Student: The target is a Tim44 domain-containing protein from Paraburkholderia, possibly a single domain of it.

Target sequence: APSQPLGLDQAELVTSAKTMFMRLQRAWDANEQGDLFELTTPEMFAQLKRDLEGRGSQPSRTEVPQLDAEVLGVESTADETFVSVRFYGQMREDDAPTAQPFQEVWNIVRSAHTGDTWRLAGIQQLDR

Starting nanobody, numbered sequentially like the target: EVQLVESGGGLVQAGGSLRLSCVASGINSNLPRMAWYRQPPGNERDWVATIRTFGTNYADSVKGRFTVSRDNAKNTLYLQMNSLEPEDTATYYCWDRVSKIWGQGTLVTVSS

The predicted pose of the binder on its target:
Amino acid sequence: APSQPLGLDQAELVTSAKTMFMRLQRAWDANEQGDLFELTTPEMFAQLKRDLEGRGSQPSRTEVPQLDAEVLGVESTADETFVSVRFYGQMREDDAPTAQPFQEVWNIVRSAHTGDTWRLAGIQQLDR
Amino acid sequence: EVQLVESGGGLVQAGGSLRLSCVASGINSNLPRMAWYRQPPGNERDWVATIRTFGTNYADSVKGRFTVSRDNAKNTLYLQMNSLEPEDTATYYCWDRVSKIWGQGTLVTVSS
Repeated sequence: APSQPLGLDQAELVTSAKTMFMRLQRAWDANEQGDLFELTTPEMFAQLKRDLEGRGSQPSRTEVPQLDAEVLGVESTADETFVSVRFYGQMREDDAPTAQPFQEVWNIVRSAHTGDTWRLAGIQQLDR
Repeated sequence: EVQLVESGGGLVQAGGSLRLSCVASGINSNLPRMAWYRQPPGNERDWVATIRTFGTNYADSVKGRFTVSRDNAKNTLYLQMNSLEPEDTATYYCWDRVSKIWGQGTLVTVSS
């Protein structure tokens, strides 16, 4: 087999993470709280809900003309799998005149017992 | 109505530091939709940094030297600028990407 991490197909992880990233951005932009609830852990959902209250009712728009992902680490227990993913590329928000580079590290989790849907569990702040 | 007021600009020697503030009104708390831009004399307005719900991102020219932070209780966005260089001389603007409102700007001059 290729030089992949034990237990998980890294190419499938990257594809799933990128799909989740885009679904979450679309749900956030459209204020689709049902989708946000499905895509996040309860703690993360509570944080997003507070941020939505601060944003107000206006929808936002996020375009990601270039999206890449790098798996930084995988930890598995009998009950859960945690993955740290670095997303990077180019992003254009709302009326920004050009796309700008971005880099974000997300912690995502999947329960071995309740399904195989990935959920956002946290966002790591990148220090300078 | 959304209104943005920048402050904290001034004259500073190369290697020095400044902290800019952007006080927002008409926005009720969290500022996950704001950005800093700058306009060097005689040039176009350049992106500096964006704060968003899912992260904070910086132009390559300022990474490691500038930090964005926020104080939700004061409805204020900050730009901490360290290790300033003459090339950082510009009028700095905060911008709200939802309302499309710009602040009036605050001038930063970095002397060699």

Tutor: All structures and binding effects here are computed predictions rather than laboratory measurements.

Student: In the first round, does S29->H reduce the binder's affinity for the target?

Tutor: Yes, it is predicted to reduce it. The binder's S29, in CDR1, just grazes target G54. With histidine, the complex cannot be placed reliably. The ring may be too bulky there, but no new contacts are available to show that. The starting design remains the baseline.

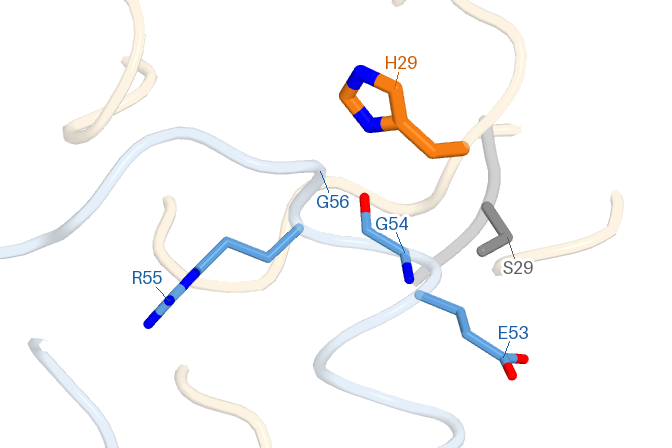
S29->H laid onto the earlier pose near target G54 and R55, with the old side chain gray, the new one orange and target residues blue. These views use one predicted model apiece and draw its polar contacts as dashes; the text follows the consensus of the predictions, so the two can differ.

Student: Gain, loss or no change from S29->K/R97->K?

Tutor: A large predicted loss, so both are dropped. In CDR3, the binder's R97 forms salt bridges with target E93 and D94. Lysine keeps the charge but has different hydrogen-bonding geometry, while position 29 again grows larger. The variant has no dependable pose, and I cannot separate the two effects.

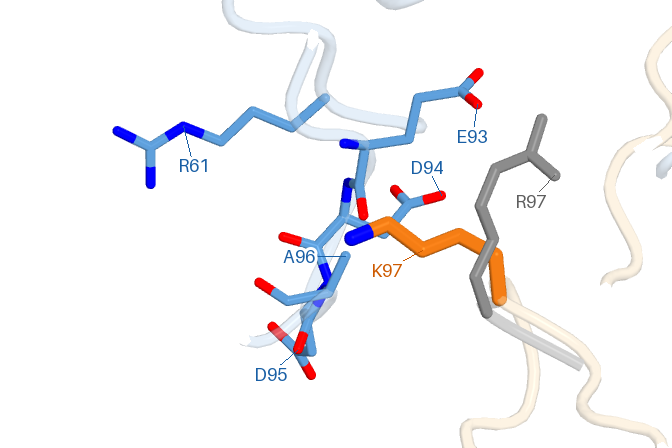
R97->K laid onto the earlier pose beside target E93, D94 and D95.

Student: Does the G55->M/V98->L variant hold on to the target more tightly?

Tutor: Seemingly not; its predicted grip loosens greatly, and the baseline stays. The binder's G55, in CDR2, only brushes target E104, and its V98, in CDR3, brushes target Q58. Both substitutions add bulk, and replacing glycine restricts the backbone. Either might matter, but the modelled arrangement is too uncertain to tell.

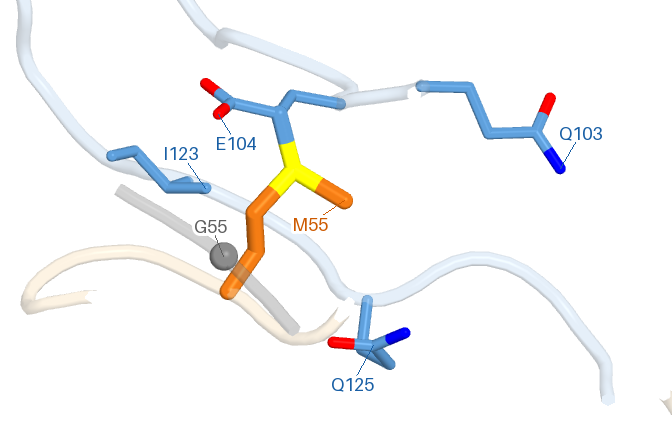
G55->M near target Q103, E104, I123 and Q125.

Student: What's the likely effect of P32->V/T50->R?

Tutor: Likely a gain in binding, and this becomes the baseline. In CDR1, proline had no lasting contact, whereas V32 rests against target D51. In CDR2, threonine hardly reached target E93; arginine makes a salt bridge with it and a hydrogen bond to target Q100. A long, positive side chain plausibly suits this acidic spot, though the substitutions share the credit.

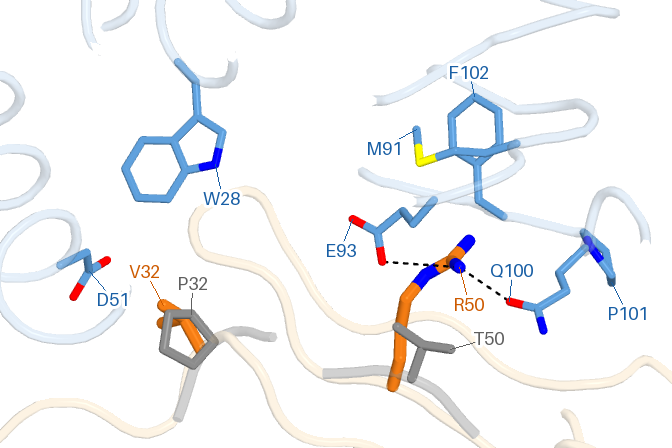
P32->V/T50->R with target W28, D51, E93 and Q100.

Student: Is it true that N30->D/V98->I would leave binding unaffected?

Tutor: Yes, essentially unaffected in the prediction, so neither is kept. The binder's N30, in CDR1, hydrogen-bonds to target D51 and the backbone of target R50. Aspartate gives up those bonds and lies against target G54 and R55, perhaps an even trade. Binder position 98 stays marginal with isoleucine.

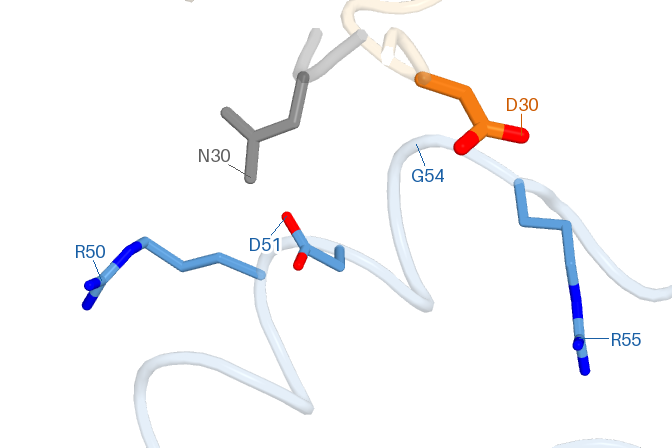
N30->D among target R50, D51, G54 and R55.

Student: Does F54->L/Y58->R reduce affinity?

Tutor: Yes, the predicted drop is large, and we keep the baseline. The binder's F54, in CDR2, nestles among target W28, L48, W106, L120 and I123, while its Y58 only skims target P101. Leucine may fill that hydrophobic pocket less well than an aromatic ring. That is an inference, since no reliable pose emerges and the new arginine could contribute.

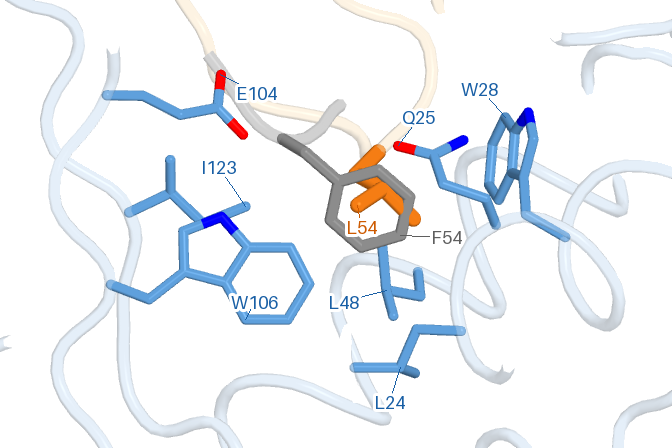
F54->L beside target W28, L48, W106 and I123.

Student: Gain, loss or no change from N30->S/V98->T?

Tutor: A predicted gain, and both are carried forward. The binder's S30 loses the asparagine's hydrogen bonds and sits against target R55, while its T98 makes real contact with target Q58. Elsewhere, binder V32 meets target W28, and binder R33 gains a salt bridge to target D94. Small polar side chains may let the loops settle better, but neither substitution is isolated.

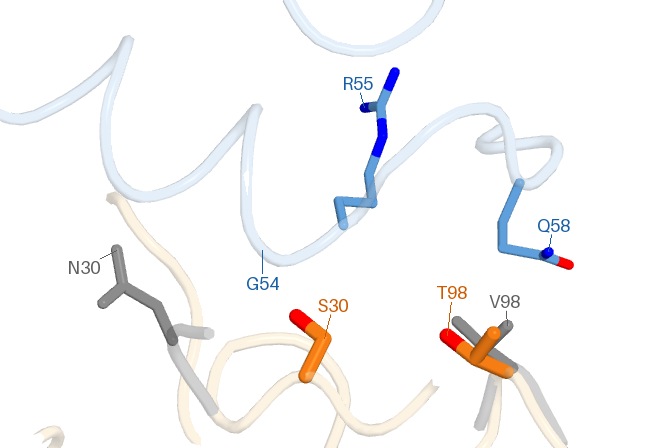
N30->S/V98->T near target G54, R55 and Q58, with the old binder laid onto the new pose.

Student: Does the R50->T/T53->P variant hold on more tightly?

Tutor: Seemingly not; its modelled grip loosens, so both are discarded. Going back to threonine at binder position 50 removes the salt bridge to target E93 and the hydrogen bond to target Q100. In CDR2, binder T53 touches target W28 and L48 and hydrogen-bonds to target D51. Proline, lacking a hydroxyl, keeps only the W28 contact. Either loss could explain the result.

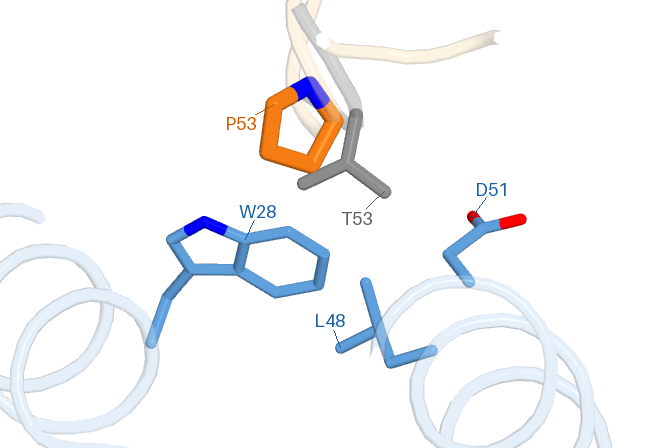
T53->P next to target W28, L48 and D51.

Student: What's the likely effect of R50->F/K100->G?

Tutor: Likely a large loss in binding, leaving the baseline in place. Binder R50 pairs with target E93, and binder K100, in CDR3, pairs with target D95. Neither replacement can form a salt bridge. Stripping positive charge from opposite this acidic stretch is a plausible cause, though there is no trustworthy pose to check.

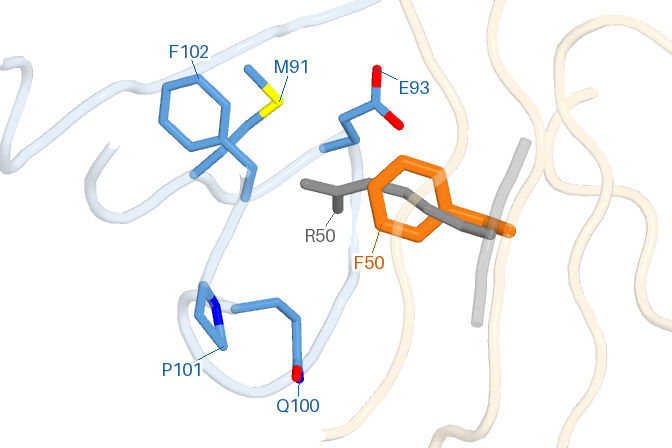
R50->F near target M91, E93 and Q100.

Student: Is it true that R97->S would leave binding unaffected?

Tutor: No, binding is predicted to rise, and S97 joins the baseline. The arginine's salt bridges to target E93 and D94 give way to a serine hydrogen bond with D94. Binder R50 also loses its E93 salt bridge, but binder S29 and S30 gain hydrogen bonds to the backbone of target G54 and D51, respectively.

With binder R33 and R52 already serving these acids, a shorter side chain may ease crowding and let CDR1 seat better. This single substitution shows that a salt bridge need not be a net benefit.

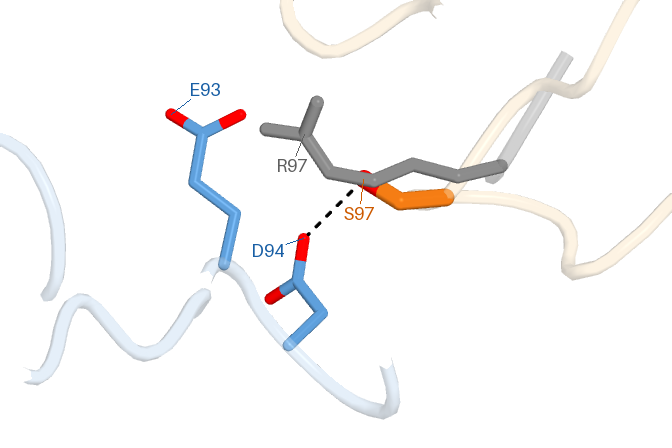
R97->S beside target E93 and D94.

Student: Does R52->N reduce affinity?

Tutor: Yes, by a large predicted margin, so arginine stays. From CDR2, binder R52 bridges target E93 and E104, hydrogen-bonds to target Q25 and lies along target M91. Of those partners, asparagine retains only E93, without a salt bridge, and the new CDR1 hydrogen bonds vanish too. As the only substitution here, it suggests that this site needs arginine's reach and charge.

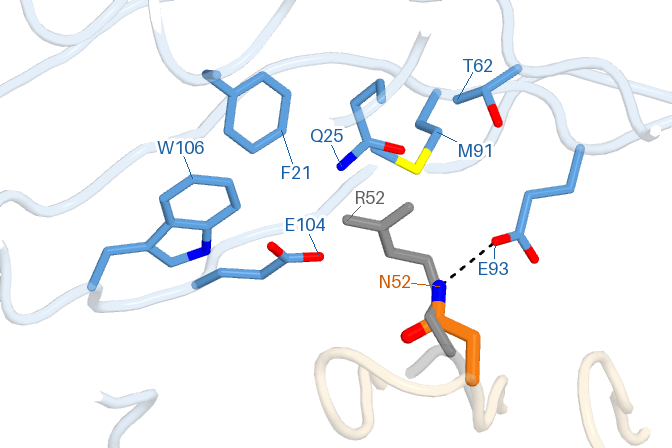
R52->N among target Q25, M91, E93 and E104.

Student: Gain, loss or no change from R33->Y/R50->F?

Tutor: A large predicted loss, and neither is kept. In CDR1, binder R33 forms salt bridges with target D29, E93 and D94, plus hydrogen bonds to target T62 and the R61 backbone. Tyrosine merely leans on E93. Phenylalanine at binder position 50 touches target M91 and Q100 but cannot replace arginine's hydrogen bonds to their backbone. Rings seem poor substitutes in this polar network, though the blame cannot be divided.

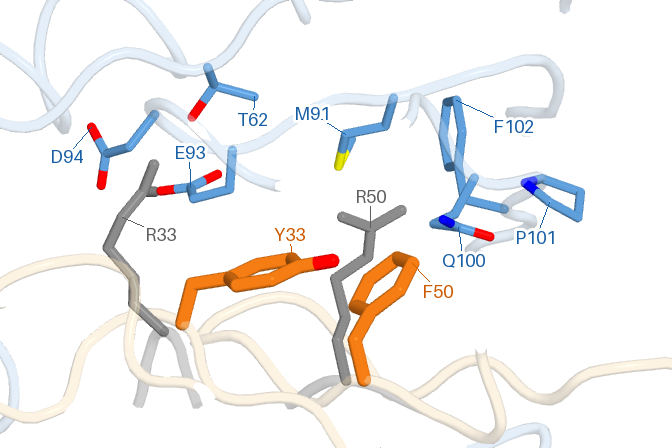
R33->Y/R50->F with target T62, M91, E93, D94 and Q100.

Student: Does the S29->T/Y58->L variant hold on more tightly?

Tutor: Seemingly not; its predicted grip stays similar, and the baseline stands. Binder T29 keeps the backbone-to-backbone hydrogen bond with target G54 and adds another bond to it, while binder S30 loses its bond to target D51. Leucine at binder position 58 has no steady partner, but the tyrosine contributed little contact anyway.

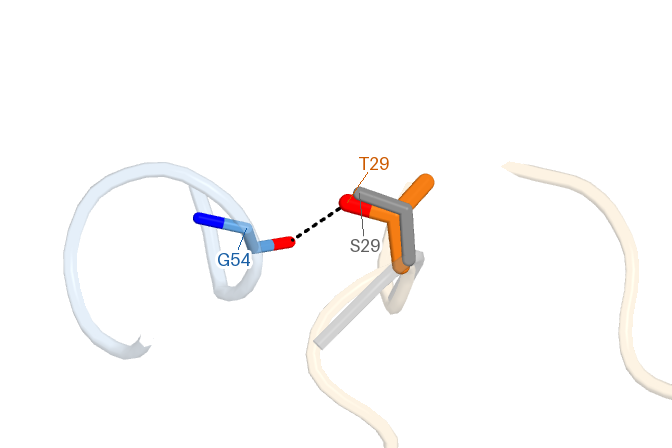
S29->T beside target G54.

Student: What's the likely effect of R52->Y/Y58->F?

Tutor: Likely a large loss in binding, so both are dropped. The variant cannot be positioned with confidence. Tyrosine lacks the charge that binder R52 offers target E93 and E104, whereas binder position 58 is peripheral and just tolerated leucine. Given the asparagine result, I suspect position 52.

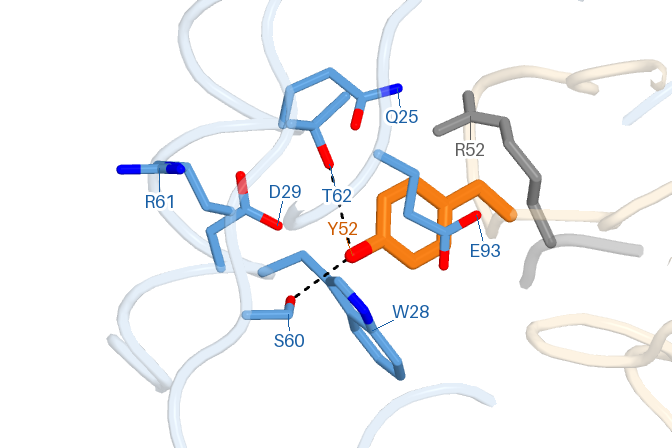
R52->Y near target Q25, W28, D29 and E93.

Student: Is it true that S29->D/F54->Y would leave binding unaffected?

Tutor: Yes, it is computed to be essentially unaffected, so the baseline stays. Binder D29 preserves the backbone bond to target G54, which needs no particular side chain, though binder S30 again loses its bond to target D51. Binder Y54 keeps the pocket contacts with target L48, W106, L120 and I123, trading those with Q25 and W28 for a hydrogen bond to the L24 backbone. The pocket appears to accept either ring.

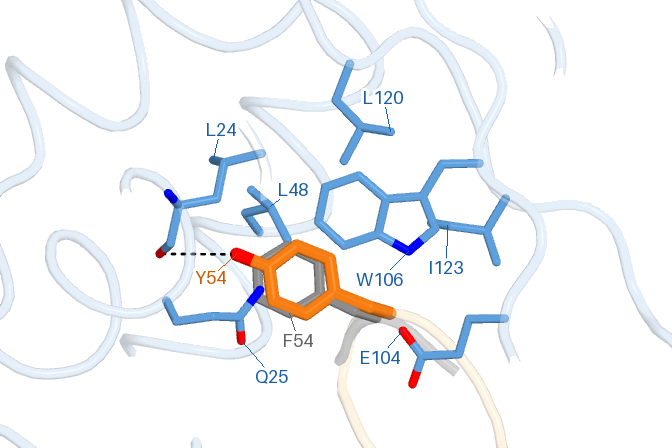
F54->Y among target L24, L48, W106, L120 and I123.

Student: Does F54->Y/T56->V reduce affinity?

Tutor: No, it is predicted to raise it, and both are kept. Binder Y54 occupies the same pocket, this time without the hydrogen bond to target L24. In CDR2, binder T56 only grazed target Q103, and valine has no steady contact. Binder W95 gains contact with target D95, but it also did so in the previous round. The contacts do not explain this gain, and neither substitution can take sole credit.

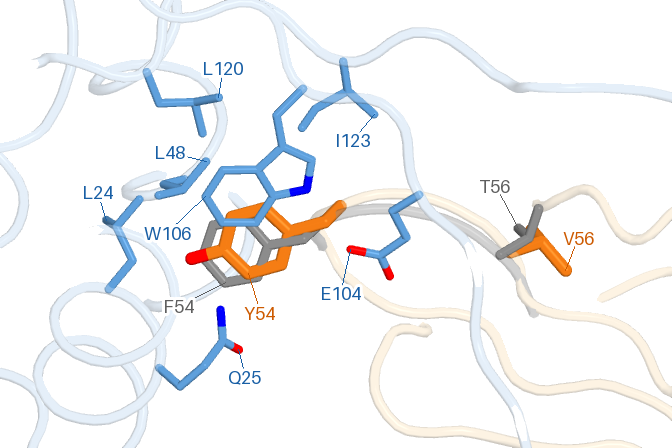
F54->Y/T56->V, with target L48, W106, L120 and I123 drawn.

Student: Which design comes out best overall?

Tutor: This last one, carrying N30->S/P32->V/T50->R/F54->Y/T56->V/R97->S/V98->T. Its predicted binding is far better than at the start, and its interface is modelled with confidence.

Final sequence: EVQLVESGGGLVQAGGSLRLSCVASGINSSLVRMAWYRQPPGNERDWVARIRTYGVNYADSVKGRFTVSRDNAKNTLYLQMNSLEPEDTATYYCWDSTSKIWGQGTLVTVSS

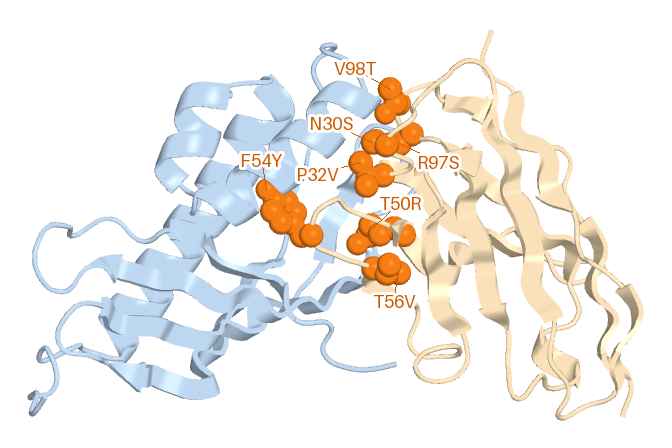
The whole final complex, with the target pale blue, the binder pale orange and side chains that differ from the start as orange spheres.

Student: So what does this target want from a binder?

Tutor: The predictions favor arginines facing the acidic region around target E93. The evidence is clearest for binder R52, with R33 and R50 supported by paired substitutions. They also favor an aromatic ring at binder position 54, in the pocket of target L48, W106, L120 and I123.

Around target D51 and G54, they favor compact binder residues: serine at 29 and 30, valine at 32 and threonine at 53. Binder position 97 does better with serine than arginine against target D94, while binder K100 keeps its salt bridge to target D95.

They argue against shortening R52, putting rings in place of those three arginines, or placing histidine at binder position 29. More tentatively, avoid proline at 53, leucine at 54 and the added bulk of methionine at 55 combined with leucine at 98.